Client: The target is a chromo domain-containing protein from Subtercola: MMKVELKDTGPYVDIRPLPDYRARFWTRPPASSVSQREMSAYRYLEWQLTGVRDVREAQAWVDERSDEYEECTLYASAPVDETIIWLRVSGWDPNRAMWDSRESFES

The starting antibody Fv, numbered sequentially along each chain, is: VH: QVQLVQSGAEVKKPGSSVKVSCKVSGGEFIFRALNWVRQAPGQGLEWMGRIMTMMGIANYAQKFQGRVTITADESTSTAYMELSSLRSEDTAVYYCARNEFKTPFAIWGQGTMVTVSS VL: DIQMTQSPSSLSASVGDRVTITCQASQDISNYLNWYQHKPGKAPNLLISDATSLQTGVPSRFSGSGSGTHFTFTISSLQPEDIATYYCQHSNNYDPSTFGQGTKLEIK

Folding the sequences together gives this model.
């Protein structure tokens, strides 16, 4: 359940107005049988999107290419100190779908 | 504007193979799956297969499995459909077609007549 | 592969008539069914996507309904320019696509 809360003005933050985005297009390879294919792990190719105005533009680019994947995961990325942080902004890793459903989101 | 331009008509003997090309111009080639459809004289539309241009993964209608190979060459922005062991009933116009956003099979090539005769 | 069976194979009707074409899938395809109009010498023209969604610029006399295995395409009042062959098609991003055999529509 989404919760909404008014927040006071906090301390200084470093706002990155134009993050890069990463899109992972997932599919399962062809298999000799239906049961073998359902047991196969998804593989992916990953594309970096730069010069994107916001997540809505990145999501639109992904949606327009939905005939190129079974599943898509979209991340926003930015450098933080000497590393790169990825924030998942859309979709889900299909290889972890059974793990997530087994854990369930209990409050 | 995106256009699909196909190779010219071909006359083939039974038992041979044909390879039809489909060049994408006026837009990006990858990130859009490309389909092949044929229509024999007096017959309906028949879907043959499709290639996911990004991953190079093709799938085919069961009827053509084993006889058809669909490939893509990103460097030339061209997809190919090769049909082997040709028979007279393979005489048809062969089309490539692809989706635009939310419009299935929005863009079609001009068609390639393949005639199989002795 | 999913088989698509259209009915009827051909149809003759008068201007102003209501025309109904059906399409049956060999297994549940949810709403992944499209309807095309195909006139000789032209590419097929998408009229309806996802069973019910009328495409931009398509006259409102065309409609589609159904889900699962049974689908219906309707022209509420037939016009002379509607002479064509009509196809249903199962299509999603993963499974092999399939066209129905077509319905040839003629005006009496």
């Amino acid at each position: 359940m989404m919760k909404v809360e008014l927040k006071d003005t906090g301390p200084y933050v470093d706002i990155r107005p134009l993050p890069d985005y990463r899109a992972r297009f997932w599919t399962r390879p062809p298999a000799s049988s239906v049961s073998q294919r359902e047991m196969s792990a998804y593989r992916y190719l990953e594309w970096q999107l730069t010069g994107v105005r916001d997540v809505r533009e990145a999501q639109a680019w992904v949606d327009e290419r939905s005939d190129e994947y079974e599943e898509c995961t979209l991340y926003a990325s930015a450098p933080v100190d000497e590393t790169i942080i990825w924030l998942r902004v859309s979709g889900w890793d299909p290889n972890r779908a059974m793990w997530d459903s087994r854990e369930s989101f209990e409050s | 504007q995106v256009q699909l331009v196909q190779s010219g008509a071909e006359v083939k003997k039974p038992g041979s193979s044909v390879k039809v090309s489909c060049k994408v111009s006026g837009g990006e080639f990858i990130f859009r799956a490309l389909n092949w459809v044929r229509q024999a004289p007096g017959q309906g539309l028949e879907w043959m297969g499709r290639i996911m241009t990004m991953m190079g993964i093709a799938n085919y209608a069961q009827k053509f499995q084993g006889r058809v190979t669909i490939t893509a060459d990103e460097s030339t922005s061209t997809a190919y459909m090769e049909l082997s062991s040709l028979r007279s009933e393979d005489t048809a116009v062969y089309y490539c077609a692809r989706n635009e956003f939310k419009t299935p099979f929005a863009i079609w090539g001009q068609g390639t007549m393949v005639t199989v005769s002795s | 592969d999913i088989q698509m069976t259209q009915s009827p194979s051909s149809l003759s009707a008068s201007v102003g008539d209501r025309v109904t074409i059906t399409c049956q899938a060999s297994q549940d395809i949810s709403n992944y069914l499209n309807w095309y109009q195909h006139k000789p010498g032209k590419a097929p023209n998408l009229l309806i996507s996802d069973a019910t969604s009328l495409q931009t610029g398509v006259p409102s006399r065309f409609s589609g309904s159904g889900s699962g295995t049974h689908f219906t395409f309707t022209i509420s009042s037939l016009q002379p320019e509607d002479i064509a062959t009509y196809y249903c098609q199962h299509s999603n991003n993963y499974d092999p696509s399939t066209f129905g055999q077509g319905t040839k529509l003629e005006i009496k």

Consultant: Every structure and binding effect here is a computational judgment of a modelled interface, not a measurement.

Client: Round one pairs heavy-chain F31Y with light-chain N93T. What happens?

Consultant: The pair is predicted to weaken binding. Heavy-chain Phe31, in CDR-H1, rests against the target's Phe25, Trp47, Trp61 and Arg65. Light-chain Asn93, in CDR-L3, hydrogen-bonds to the backbone of target Ser66 and touches Asp67. The variant has no reliable pose, and this round cannot separate the mutations.

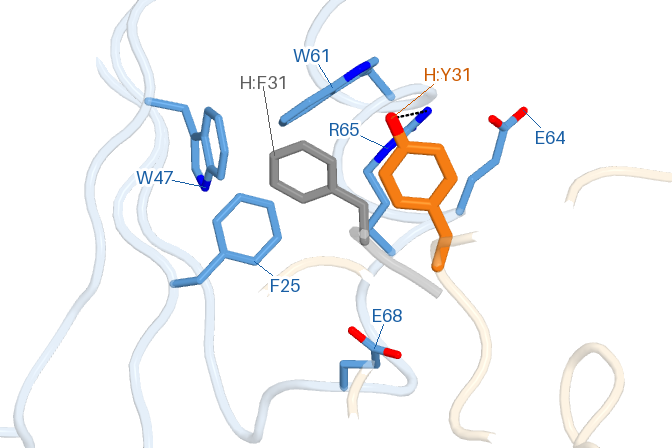
Heavy-chain F31Y near target Phe25, Trp47, Trp61 and Arg65, with the old side chain gray, the new one orange and target residues blue. Dashes in these pictures mark polar contacts in a single prediction; the description keeps to bonds found in a majority of the models.

Client: What about heavy-chain F29S?

Consultant: Predicted binding weakens. Phe29 has no lasting target contact and the serine variant's placement is uncertain, so contacts offer no explanation. The ring may support CDR-H1 from within.

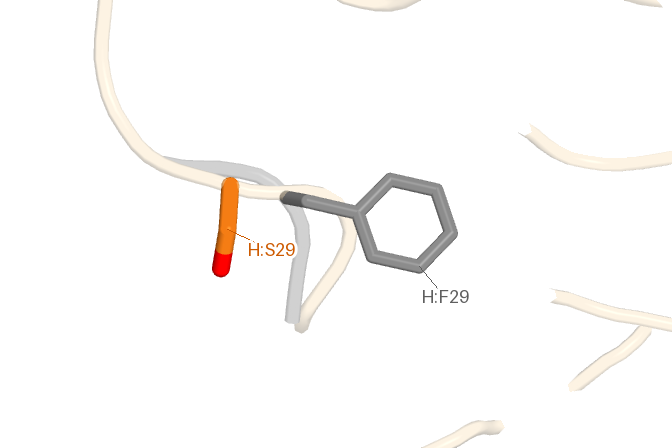
Heavy-chain F29S laid onto the earlier pose, with no target residue close enough to draw.

Client: And heavy-chain F31Y alone?

Consultant: It too is predicted to weaken binding, leaving no trustworthy pose. Tyrosine adds only a hydroxyl, which may sit poorly among the target's aromatic rings.

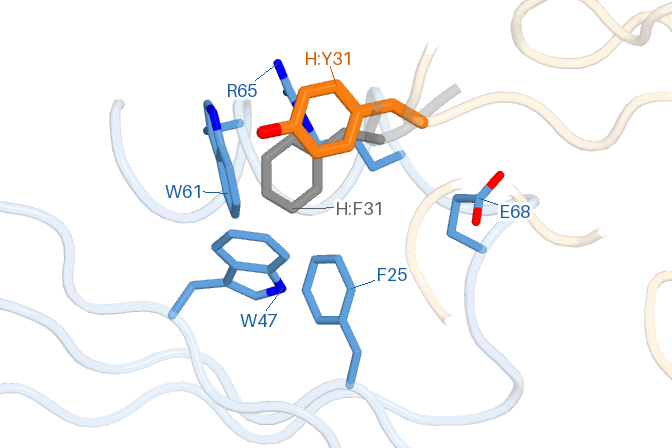
Heavy-chain F31Y beside target Phe25, Trp47, Trp61 and Arg65.

Client: How does heavy-chain F101H fare?

Consultant: It is predicted to strengthen binding and becomes the running best. Phe101, in CDR-H3, lies against Asp63 and Glu64 on a target helix, whereas histidine only grazes Glu64. Reduced contact does not explain a gain, but a polar ring plausibly suits this acidic surface better than a greasy one.

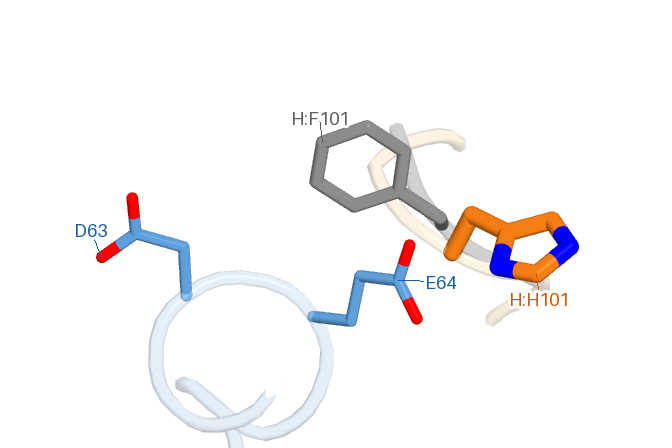
Heavy-chain F101H beside target Asp63 and Glu64.

Client: With His101 in place, what does heavy-chain I51L do?

Consultant: Binding is expected to weaken. Ile51, in CDR-H2, only brushes target Glu68, and the leucine variant cannot be placed reliably. Moving the side chain's branch point may disturb the loop's support.

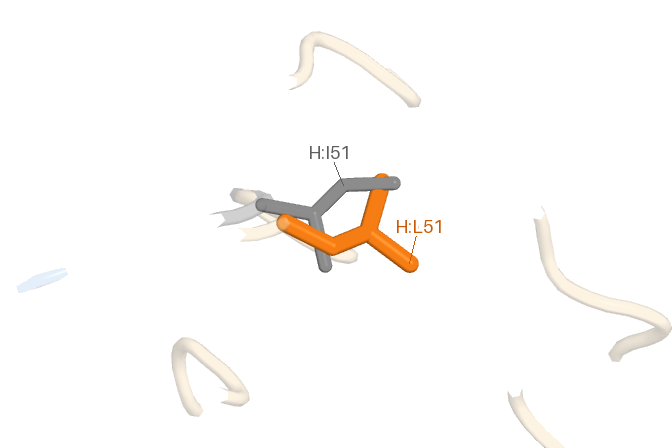
Heavy-chain I51L, with no target residue close enough to draw.

Client: What about heavy-chain F31I?

Consultant: The prediction is weaker binding, with no dependable pose. Isoleucine is hydrophobic, but probably lacks the broad, flat face that phenylalanine offers the target's rings.

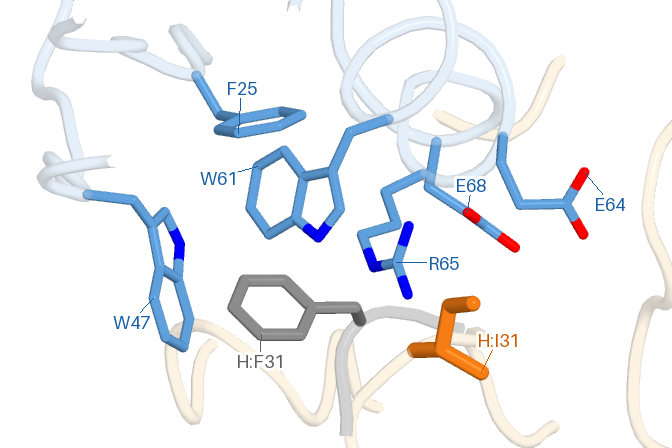
Heavy-chain F31I near target Phe25, Trp47, Trp61 and Arg65.

Client: And heavy-chain F31L?

Consultant: Leucine is also predicted to weaken binding, again without a clear pose. Hydrophobicity alone seems insufficient to replace Phe31 against that target patch.

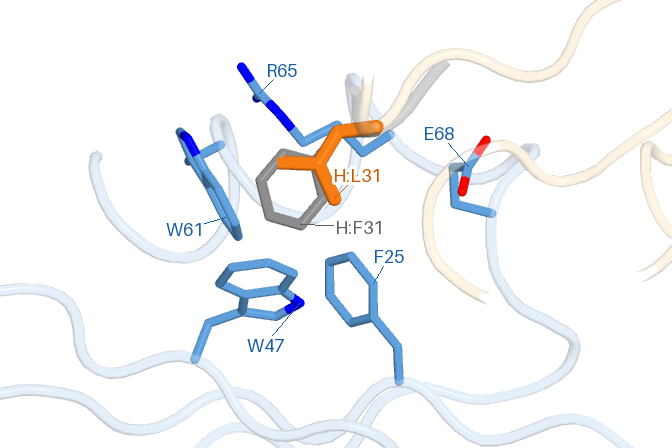
Heavy-chain F31L facing target Phe25, Trp47, Trp61 and Arg65.

Client: What comes of heavy-chain A106D?

Consultant: It is predicted to weaken binding. Ala106, in CDR-H3, makes no consistent target contact, and the variant's pose is unresolved. Contacts cannot explain this, though a negative charge might unsettle the loop or repel the acidic target.

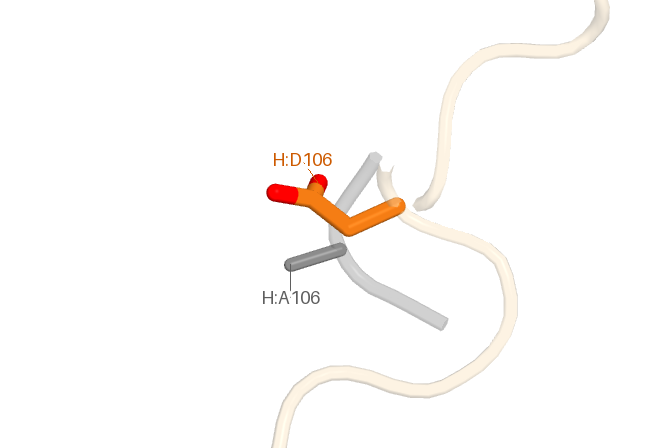
Heavy-chain A106D, with no target residue within drawing range.

Client: Suppose heavy-chain F31W comes with light-chain Y94L?

Consultant: Predicted binding is about unchanged, so neither is kept. Trp31 preserves the packing on target Phe25, Trp47, Trp61 and Arg65, and light-chain Leu94 meets target Glu70 as tyrosine does. Nearby, heavy-chain Ile30 gains target Trp47, heavy-chain Met52 gains target Tyr69, and heavy-chain Ala33 trades target Asp67 for packing on Glu68. A large aromatic seems tolerated at position 31, at least in this pairing.

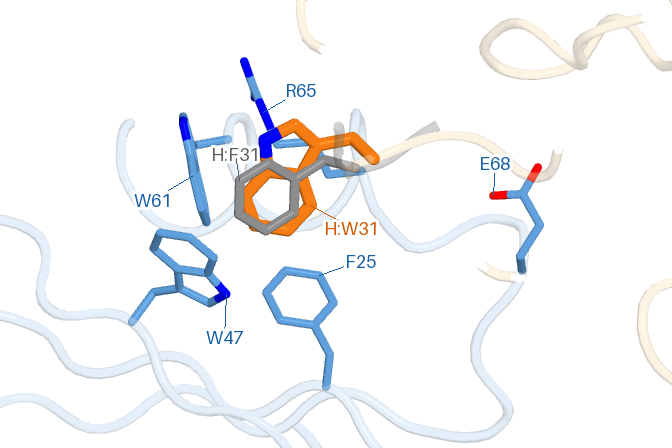
Heavy-chain F31W beside target Phe25, Trp47, Trp61 and Arg65.

Client: How about heavy-chain F31Q?

Consultant: It is predicted to weaken binding greatly, and no convincing pose emerges. A flexible, polar amide is probably a poor substitute for a nonpolar ring among the target's aromatics.

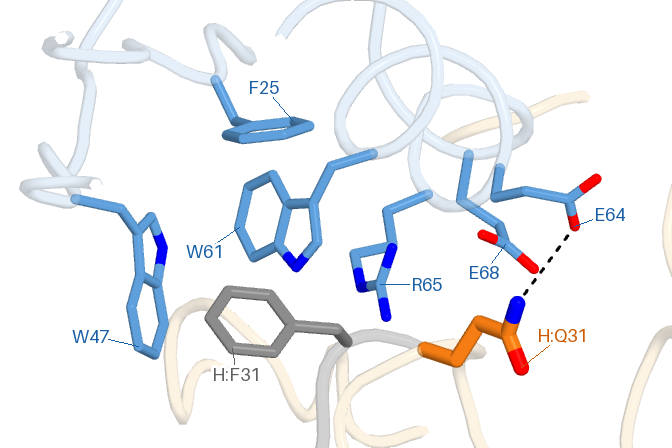
Heavy-chain F31Q near target Phe25, Trp47, Trp61 and Arg65.

Client: What does heavy-chain T53P do?

Consultant: Predicted binding strengthens, making this the running best. Thr53, in CDR-H2, hydrogen-bonds to target Glu68 through both backbone and side chain, while proline keeps no stable contact. Heavy-chain Ile30, Met52 and Ala33 shift as in round nine, and heavy-chain Arg32 escapes the like charge of target Arg65. Those changes bring no net gain in round nine, so they may not be the cause. Proline might instead stiffen the loop in a useful shape.

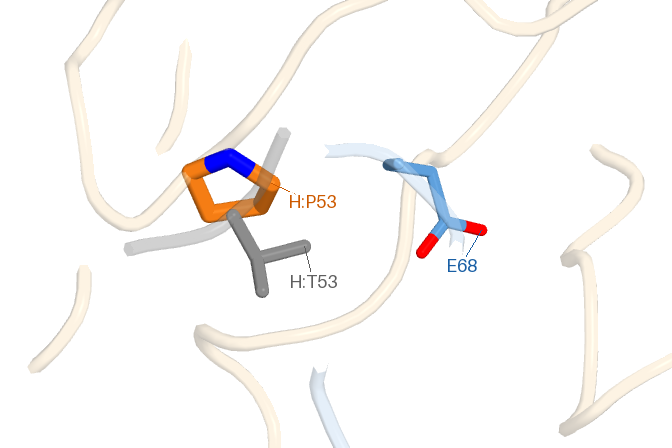
Heavy-chain T53P beside target Glu68.

Client: On that design, what about heavy-chain F31H?

Consultant: A large loss of binding is predicted. Histidine still meets target Trp47, Trp61 and Arg65 but loses Phe25, while light-chain Tyr94 picks up target Arg37. The smaller, more polar ring apparently serves this patch poorly.

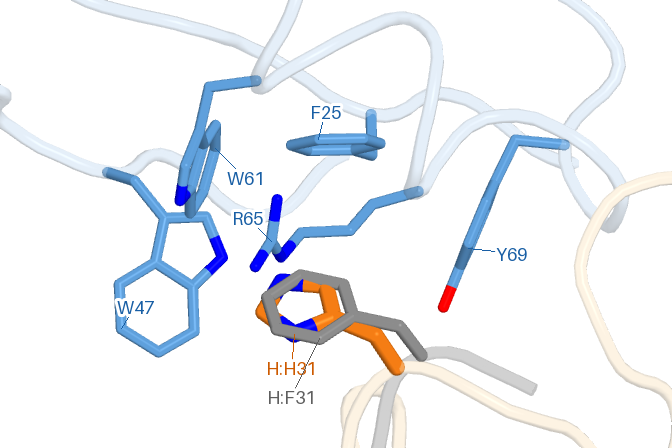
Heavy-chain F31H with target Phe25, Trp47, Trp61, Arg65 and Tyr69.

Client: And heavy-chain M54W?

Consultant: It leaves predicted binding essentially level, so Met54 stays. This CDR-H2 methionine covers target Phe25, Leu45, Trp47 and Tyr69, whereas tryptophan reaches Thr27 and Tyr69. Heavy-chain Phe31 gains packing and a backbone hydrogen bond with target Tyr69, but heavy-chain Arg32 loses a salt bridge to target Glu64. Gains and losses may cancel.

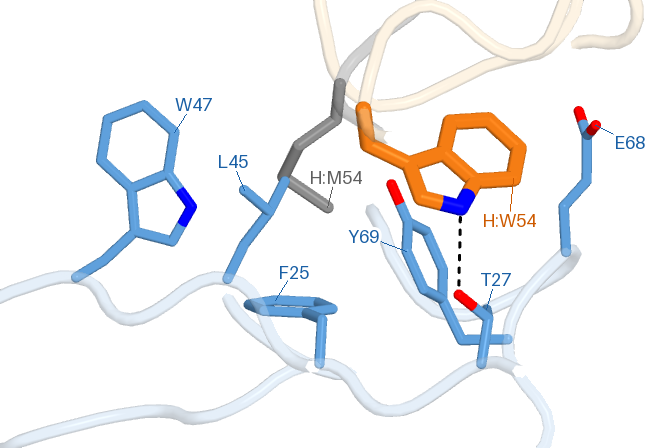
Heavy-chain M54W among target Phe25, Thr27, Leu45, Trp47 and Tyr69.

Client: What happens with heavy-chain L34I and M55F together?

Consultant: They are predicted to strengthen binding, and both enter the running best. Position 34, in CDR-H1, has no persistent target contact either way. In CDR-H2, Phe55 keeps methionine's contacts with target Thr27, Tyr44, Leu45 and Tyr69 and adds Arg43. Heavy-chain Phe31 gains a backbone hydrogen bond to target Tyr69, while several contacts with target Glu68 fade. A flat ring may cover these target strands well, but neither mutation can be credited alone.

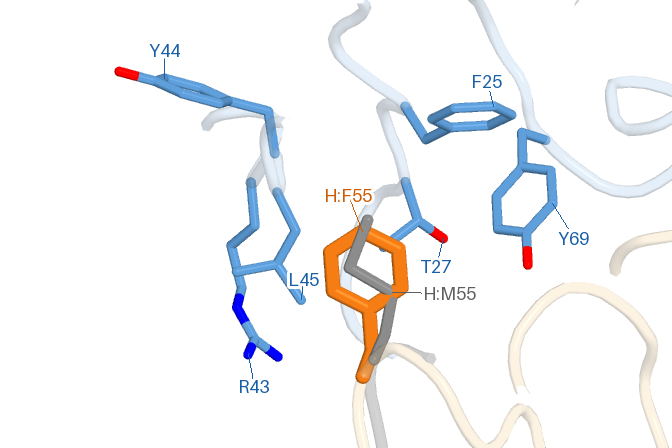
Heavy-chain M55F near target Thr27, Arg43, Tyr44, Leu45 and Tyr69.

Client: And heavy-chain E28V with F31L?

Consultant: Together they are predicted to weaken binding sharply. In CDR-H1, Glu28's salt bridge to target Arg65 gives way to valine packing on Trp47. Leu31 retains target Phe25, Arg65 and the backbone bond to Tyr69, but loses Trp47 and Trp61. Heavy-chain Met54 also slips off target Phe25 and Trp47, and a new salt bridge from heavy-chain Arg32 to target Asp67 evidently does not compensate. F31L alone is unfavorable in round seven, and the share due to E28V is unclear.

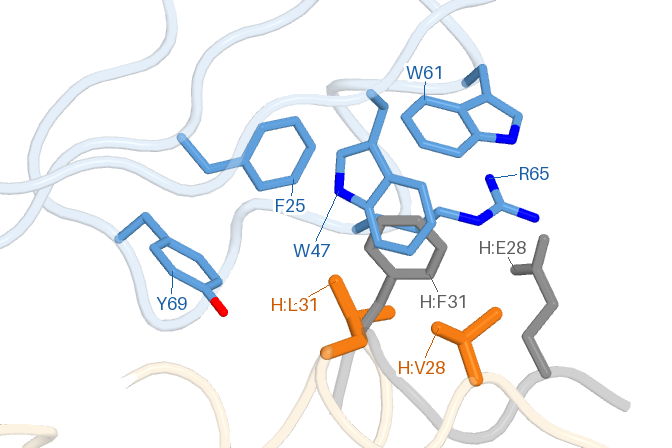
Heavy-chain F31L and E28V with target Phe25, Trp47, Trp61, Arg65 and Tyr69.

Client: Which design is best overall?

Consultant: The one carrying heavy-chain L34I, T53P, M55F and F101H. It is predicted to bind far more strongly than the start, with moderate confidence in its interface: VH: QVQLVQSGAEVKKPGSSVKVSCKVSGGEFIFRAINWVRQAPGQGLEWMGRIMPMFGIANYAQKFQGRVTITADESTSTAYMELSSLRSEDTAVYYCARNEHKTPFAIWGQGTMVTVSS VL: DIQMTQSPSSLSASVGDRVTITCQASQDISNYLNWYQHKPGKAPNLLISDATSLQTGVPSRFSGSGSGTHFTFTISSLQPEDIATYYCQHSNNYDPSTFGQGTKLEIK

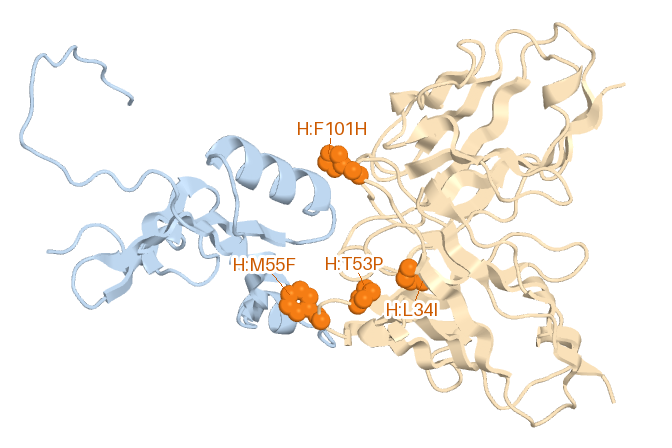
The whole final complex, with the target pale blue, the binder pale orange and side chains that differ from the start as orange spheres.

Client: So what does this target want from a binder?

Consultant: The predictions favor a large, mostly nonpolar aromatic at heavy-chain position 31, against target Phe25, Trp47, Trp61 and Arg65. Phenylalanine fits, and tryptophan may be tolerated. Hydrophobic heavy-chain Ile30, Met52, Met54, Phe55 and Ile57 extend that coverage over the target's strands, Tyr69 and Pro30, with proline preferred to threonine at heavy-chain position 53.

Around the target's charged helix and loop, they favor polar partners. In the final model, heavy-chain Glu28 pairs with target Arg65, and heavy-chain His101 hydrogen-bonds to target Asp67. Heavy-chain Lys102 and light-chain Asn93 add hydrogen bonds to that same aspartate.

They disfavor tyrosine, histidine, glutamine and branched aliphatics at heavy-chain position 31. They also argue against heavy-chain F29S, I51L and A106D, so a residue with little target contact should not be assumed free to change.